# Mutating a nanobody against an IrrE N-terminal-like domain protein

The target was an IrrE N-terminal-like domain-containing protein from a marine sediment metagenome: MKRFVLPKKIKLPGGFNIKVGEVALTNDETSNWSYDMQGNGVIQLKKGMTQAQQKYSFSHELLHAVADYHHFMITQGGTR

The starting binder was a nanobody: QVQLQESGGGLVQPGGSLRLSCAASGFTDSINKMRWYRQAPGEEREFVAFIRVRYGETNYADSVKGRFTISRDNGKNTLYLQMNSLKPEDTAVYFCVANLYSGGTSWGQGTQVTVSS

In silico complex, binder last:
């Protein structure tokens, strides 16, 4: 049986780096993602979720992070 | 920064409807999520609904599911909360909130909704 293990870092092509952590989210969220507009992102998951909830929330938030990053690269001229 | 201005609050009878508006200005492209919170006298602020701005993905508090709808105008920086089948327990000051990608948060000043027979 393999248990889901939350990664601490994700490195993506183009210098896009994401830190991942569990925090006390207080805005009725299970996850959030933030981005400094310079290639550095943070995915935050709510403390105290089950493994199944963590797996879903992490995967869901990662999809938003990738889509948002791609959007910012296109609209802000990207890095060349 | 982002500035938020709510409108559309008022007095309504039980079973009635209201539509709240929240106009956003400033760096609106930096907004990740927008939310409605409410606060009744003597109570803590309560989550009502949020929307992920770029994706239209929504979430609702159980107490308002099926009665309230969060939405945004096409091509405008205006957030709406359509409130149907209003109950006395929906009486509160309603706040519009914007969460930025950078992690910052902006709040409106609130608009009063009163549901009374």

The target site comprised a stretch of loop and strand from Asn27 to Met37 and a helical surface from His60 to Gln76, offering acidic, histidine and hydrophobic side chains. Numbering runs sequentially along each chain, without an antibody scheme. All structures and binding outcomes were computed, not measured. Each step mutated the parent sequence, meaning the best nanobody so far, and was compared with it.

Step 1. S30Y replaced a CDR1 serine that had no steady target contact. Predicted affinity increased, and this variant became the parent sequence. Tyr30 packed against target Met37 and Phe72 and hydrogen-bonded to Gln76. The larger side chain probably reached a hydrophobic patch that serine could not, outweighing a few contacts lost elsewhere.

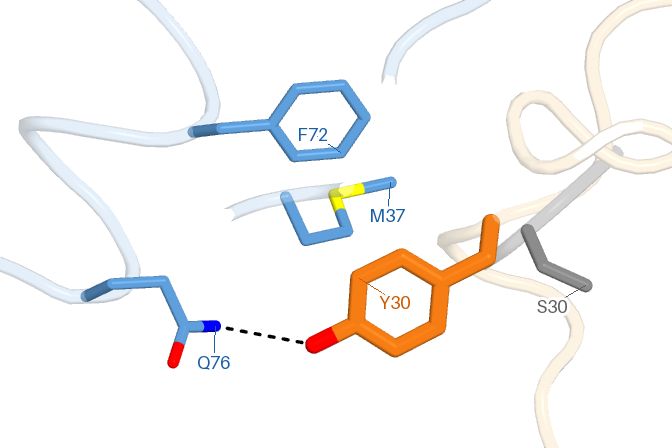
S30Y with target Met37, Phe72 and Gln76, showing the old side chain in gray, the new in orange and target residues in blue. Only one of the repeated predictions is pictured each time, with dashes for its possible hydrogen bonds; the discussion ignores those that don't recur across predictions.

Step 2. Y55F removed the hydroxyl from a CDR2 tyrosine that packed on target His64, Ala67 and Asp68 and hydrogen-bonded to the His64 backbone and Asp68. The predicted effect was negative. Phe55 still touched His64 and Ala67 but made no hydrogen bonds, suggesting that packing alone was insufficient here.

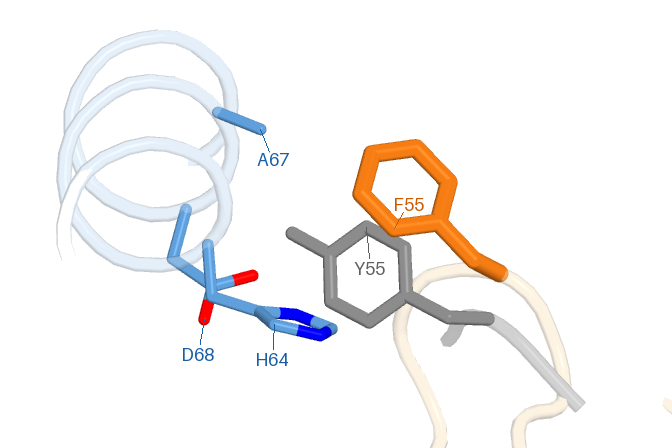
Y55F with target His64, Ala67 and Asp68.

Step 3. L100F enlarged a CDR3 residue with no lasting target contact. Predicted affinity was essentially unchanged, and the parent sequence stayed. Phe100 also failed to engage the target, so its ring apparently added little.

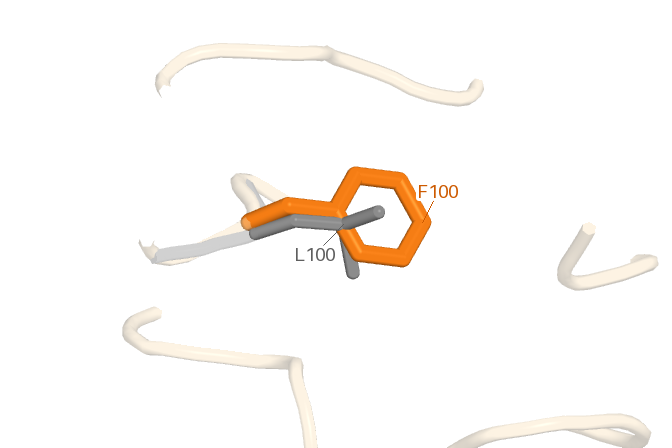
L100F, with no target residue near enough to draw.

Step 4. T28V and R35K changed two CDR1 residues: Thr28 lacked steady contacts, while Arg35 formed a salt bridge with target Glu29. The predicted effect was neutral, and neither mutation was kept. Val28 made no contact and Lys35 preserved the bridge, consistent with an exchange of like charges.

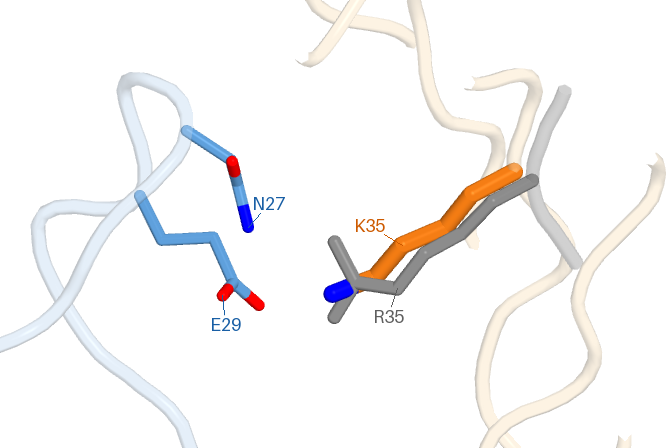
R35K with target Asn27 and Glu29.

Step 5. R35K was paired with N99E in CDR3. Arg35 bridged to target Glu29, and Asn99 had no regular partner. The variant was a better predicted binder and became the parent sequence. Lys35 now hydrogen-bonded to target Asn27, binder Phe50 packed against that same residue, and Glu99 grazed target Asn32. A better fit around the loop may have helped, but neither mutation was tested alone.

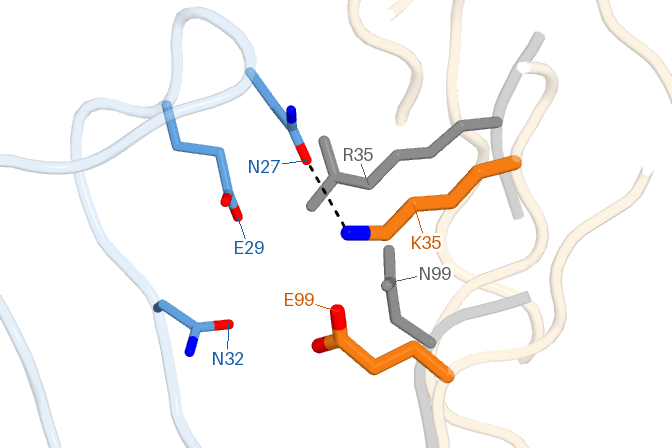
R35K and N99E with target Asn27, Glu29 and Asn32.

Step 6. K33F and R52P replaced two basic residues. CDR1 Lys33 paired with target Glu29 and hydrogen-bonded to target Asn32, while CDR2 Arg52 paired with target Glu61. Predicted affinity decreased sharply, and no reliable complex emerged. Neither replacement could form a salt bridge, and proline may also have distorted CDR2.

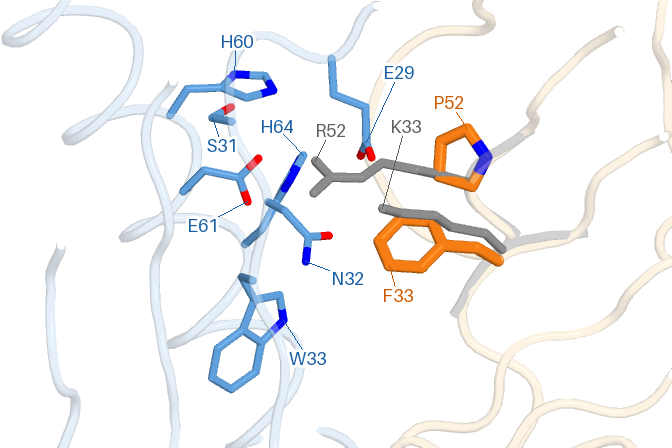
K33F and R52P overlaid on the earlier pose, with target Glu29, Ser31, Asn32, Trp33, His60, Glu61 and His64.

Step 7. Y101K altered a CDR3 tyrosine that packed against target Trp33, Asp68 and Phe72, hydrogen-bonded to Asp68, and paired backbones with Tyr35. The predicted effect was strongly negative. In a shifted pose, Lys101 touched only target Met37, and binder Tyr30 lost Met37 and Gln76. A flexible, charged chain probably could not replace a ring among aromatic neighbours.

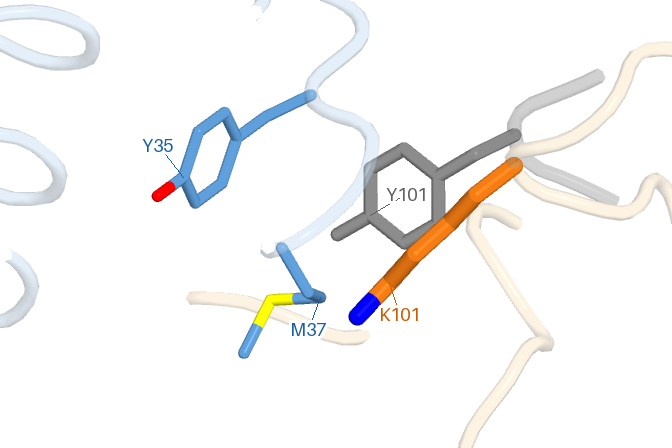
Y101K with target Tyr35 and Met37, the old binder overlaid on the new pose.

Step 8. Y101H put a smaller ring in place of the same tyrosine, with its contacts to target Trp33, Tyr35, Asp68 and Phe72. This was a much poorer predicted binder. His101 contacted only target Ser34 and Tyr35, and binder Tyr30 again lost Met37 and Gln76. Histidine may have been too short to span strand and helix.

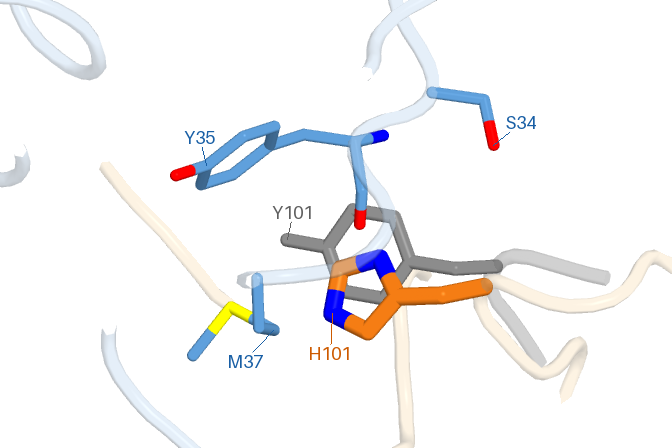
Y101H with target Ser34, Tyr35 and Met37, the old binder overlaid on the new pose.

Step 9. R54G removed a CDR2 side chain that formed a salt bridge with target Asp68 and both packed against and hydrogen-bonded to His71. Predicted affinity decreased steeply, leaving the binding mode uncertain. Glycine could supply none of those interactions and may have loosened the loop.

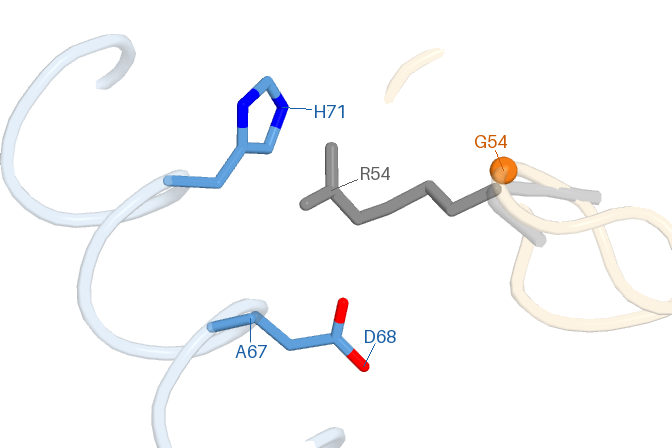
R54G overlaid on the earlier pose, with target Ala67, Asp68 and His71.

Step 10. D29F and Y30S changed CDR1 neighbours. Asp29 brushed target Phe72 and Gln76, while Tyr30 packed against both and Met37, also hydrogen-bonding to Gln76. The pair had a large negative predicted effect. Neither new residue held a contact, and binder Arg54 left target His71. Losing the tyrosine plausibly contributed, though the two effects could not be separated.

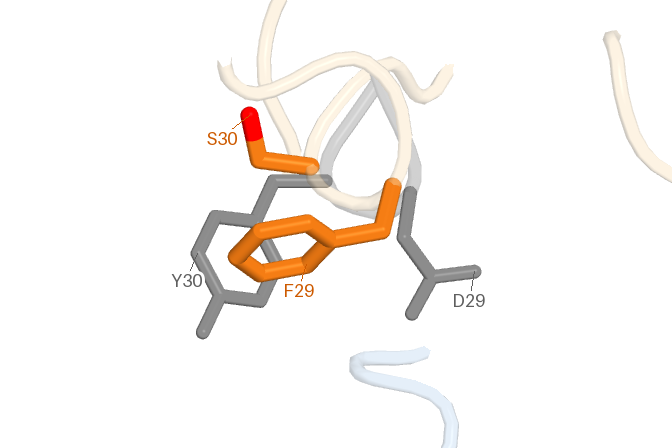
D29F and Y30S, the old binder overlaid on the new pose, with no target residue near enough to draw.

Step 11. Y55F and Y101I replaced both tyrosines that hydrogen-bonded to target Asp68, one lying against His64 and the other against Trp33 and Phe72. The result was a far poorer predicted binder with no dependable pose. The decrease exceeded that for Y55F alone, suggesting an additional cost from isoleucine.

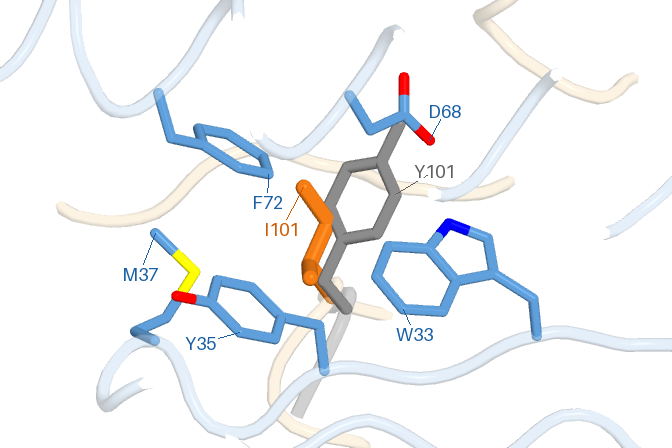
Y101I overlaid on the earlier pose, with target Trp33, Tyr35, Met37, Asp68 and Phe72.

Step 12. K33L exchanged the lysine contacting target Glu29 and Asn32 for a hydrophobic residue. Predicted affinity decreased greatly, and the nanobody could not be placed with confidence. This single mutation suggested that the polar, acidic surroundings needed lysine's charged tip.

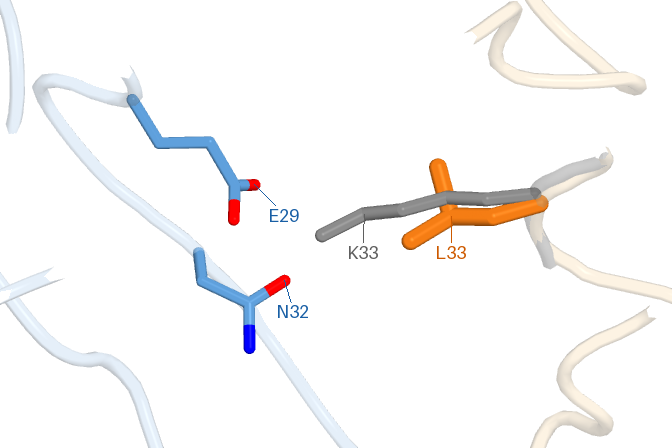
K33L overlaid on the earlier pose, with target Glu29 and Asn32.

Step 13. Y30S and S102F replaced the tyrosine lying against target Met37, Phe72 and Gln76 and a CDR3 serine whose backbone bonded to that of target Tyr35. The predicted effect was severely negative, with no trustworthy pose. Lost packing, crowding beside the strand, or both could have been responsible.

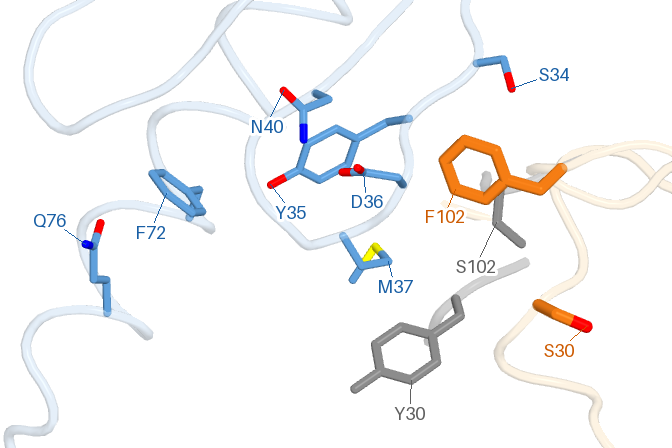
Y30S and S102F with target Ser34, Tyr35, Asp36, Met37, Asn40, Phe72 and Gln76.

Step 14. D29N neutralized the CDR1 aspartate that only lightly touched target Phe72 and Gln76. Predicted affinity decreased substantially. Asn29 had no steady contact, and neighbouring Tyr30 lost target Met37 and Gln76. Asp29's own contacts did not explain so large a change; it may have helped position the loop.

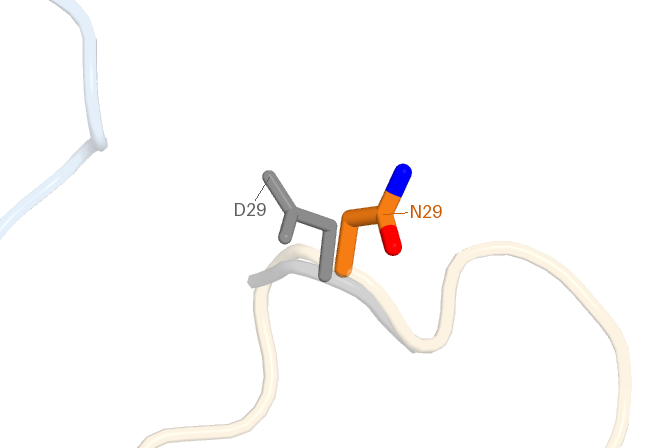
D29N, the old binder overlaid on the new pose, with no target residue near enough to draw.

Step 15. Y55H substituted the tyrosine that packed against and hydrogen-bonded to target His64 and Asp68. The variant was a poorer predicted binder. His55 kept the packing and the Asp68 bond but missed the His64 backbone, as Phe55 had. Tyrosine's hydroxyl probably provided the necessary reach.

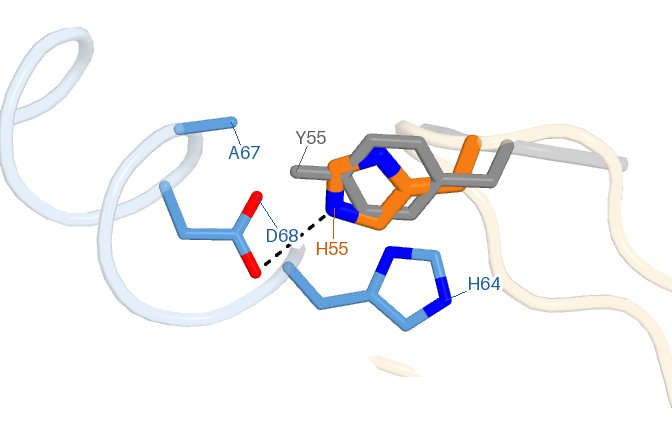
Y55H with target His64, Ala67 and Asp68.

Step 16. F50N and Y101R replaced two aromatics: CDR2 Phe50 rested on target Asn27 and Glu29, and Tyr101 contacted target Trp33, Tyr35, Asp68 and Phe72. A large decrease in predicted affinity followed, without a credible pose. Packing was probably lost at both positions, but their shares remained unknown.

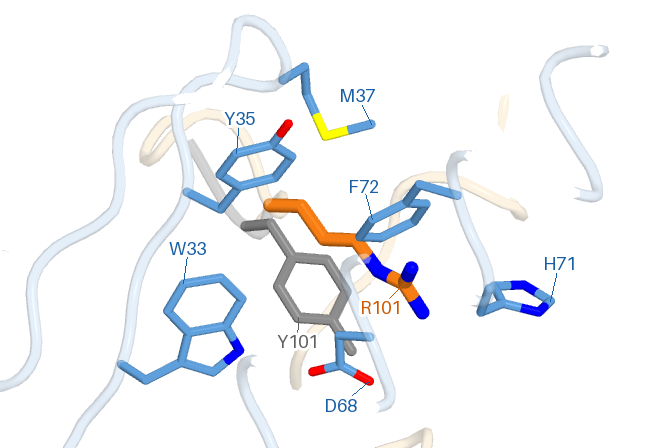
Y101R overlaid on the earlier pose, with target Trp33, Tyr35, Met37, Asp68, His71 and Phe72.

Step 17. D29E lengthened the aspartate that skimmed target Phe72 and Gln76, and Y101F removed the hydroxyl from the tyrosine contacting target Trp33, Tyr35, Asp68 and Phe72. The predicted effect was strongly negative. Binder Glu29 made no steady contact, Phe101 packed only on target Tyr35, and binder Tyr30 lost Met37 and Gln76. Either mutation could have shifted the pose, since both positions had been sensitive on their own.

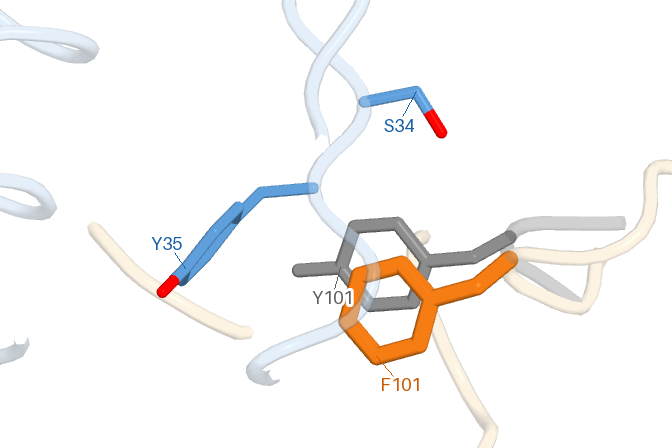
Y101F with target Ser34 and Tyr35, the old binder overlaid on the new pose.

The best design overall came from step 5 and carried S30Y, R35K and N99E: QVQLQESGGGLVQPGGSLRLSCAASGFTDYINKMKWYRQAPGEEREFVAFIRVRYGETNYADSVKGRFTISRDNGKNTLYLQMNSLKPEDTAVYFCVAELYSGGTSWGQGTQVTVSS

It was a far better predicted binder than the starting nanobody, although its modelled interface was only moderately confident.

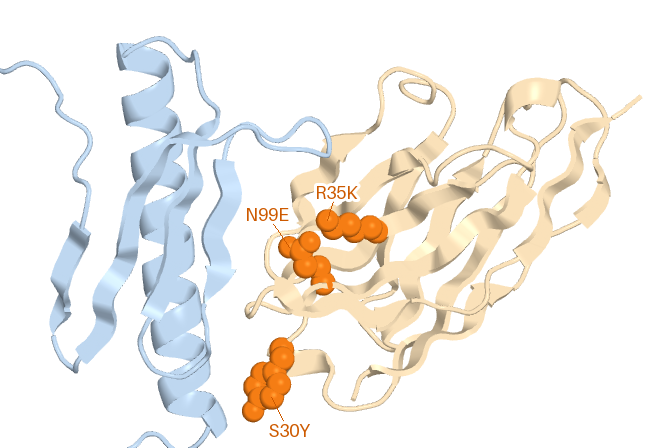
The final complex, with the target pale blue, the binder pale orange and side chains differing from the start as orange spheres.

The predictions favored three binder tyrosines: Tyr30 against target Met37, Phe72 and Gln76; Tyr55 bonded to target His64 and Asp68; and Tyr101 between target Trp33 and the helix bearing Asp68 and Phe72. They also favored basic side chains facing the acids, with Lys33 at target Glu29 and Arg54 at target Asp68 and His71. Binder Arg52 paired with target Glu61, and Phe50 covered target Asn27 and Glu29, although neither was tested alone. Lys35 and Glu99 improved the prediction as a pair.

The changes to avoid, by these predictions, were removing the charged side chain at binder position 33 or 54, substituting Tyr55 or Tyr101 even with another ring, and disturbing Asp29 despite its slight contact. Added bulk at binder position 100, which reached no target surface, brought no predicted gain.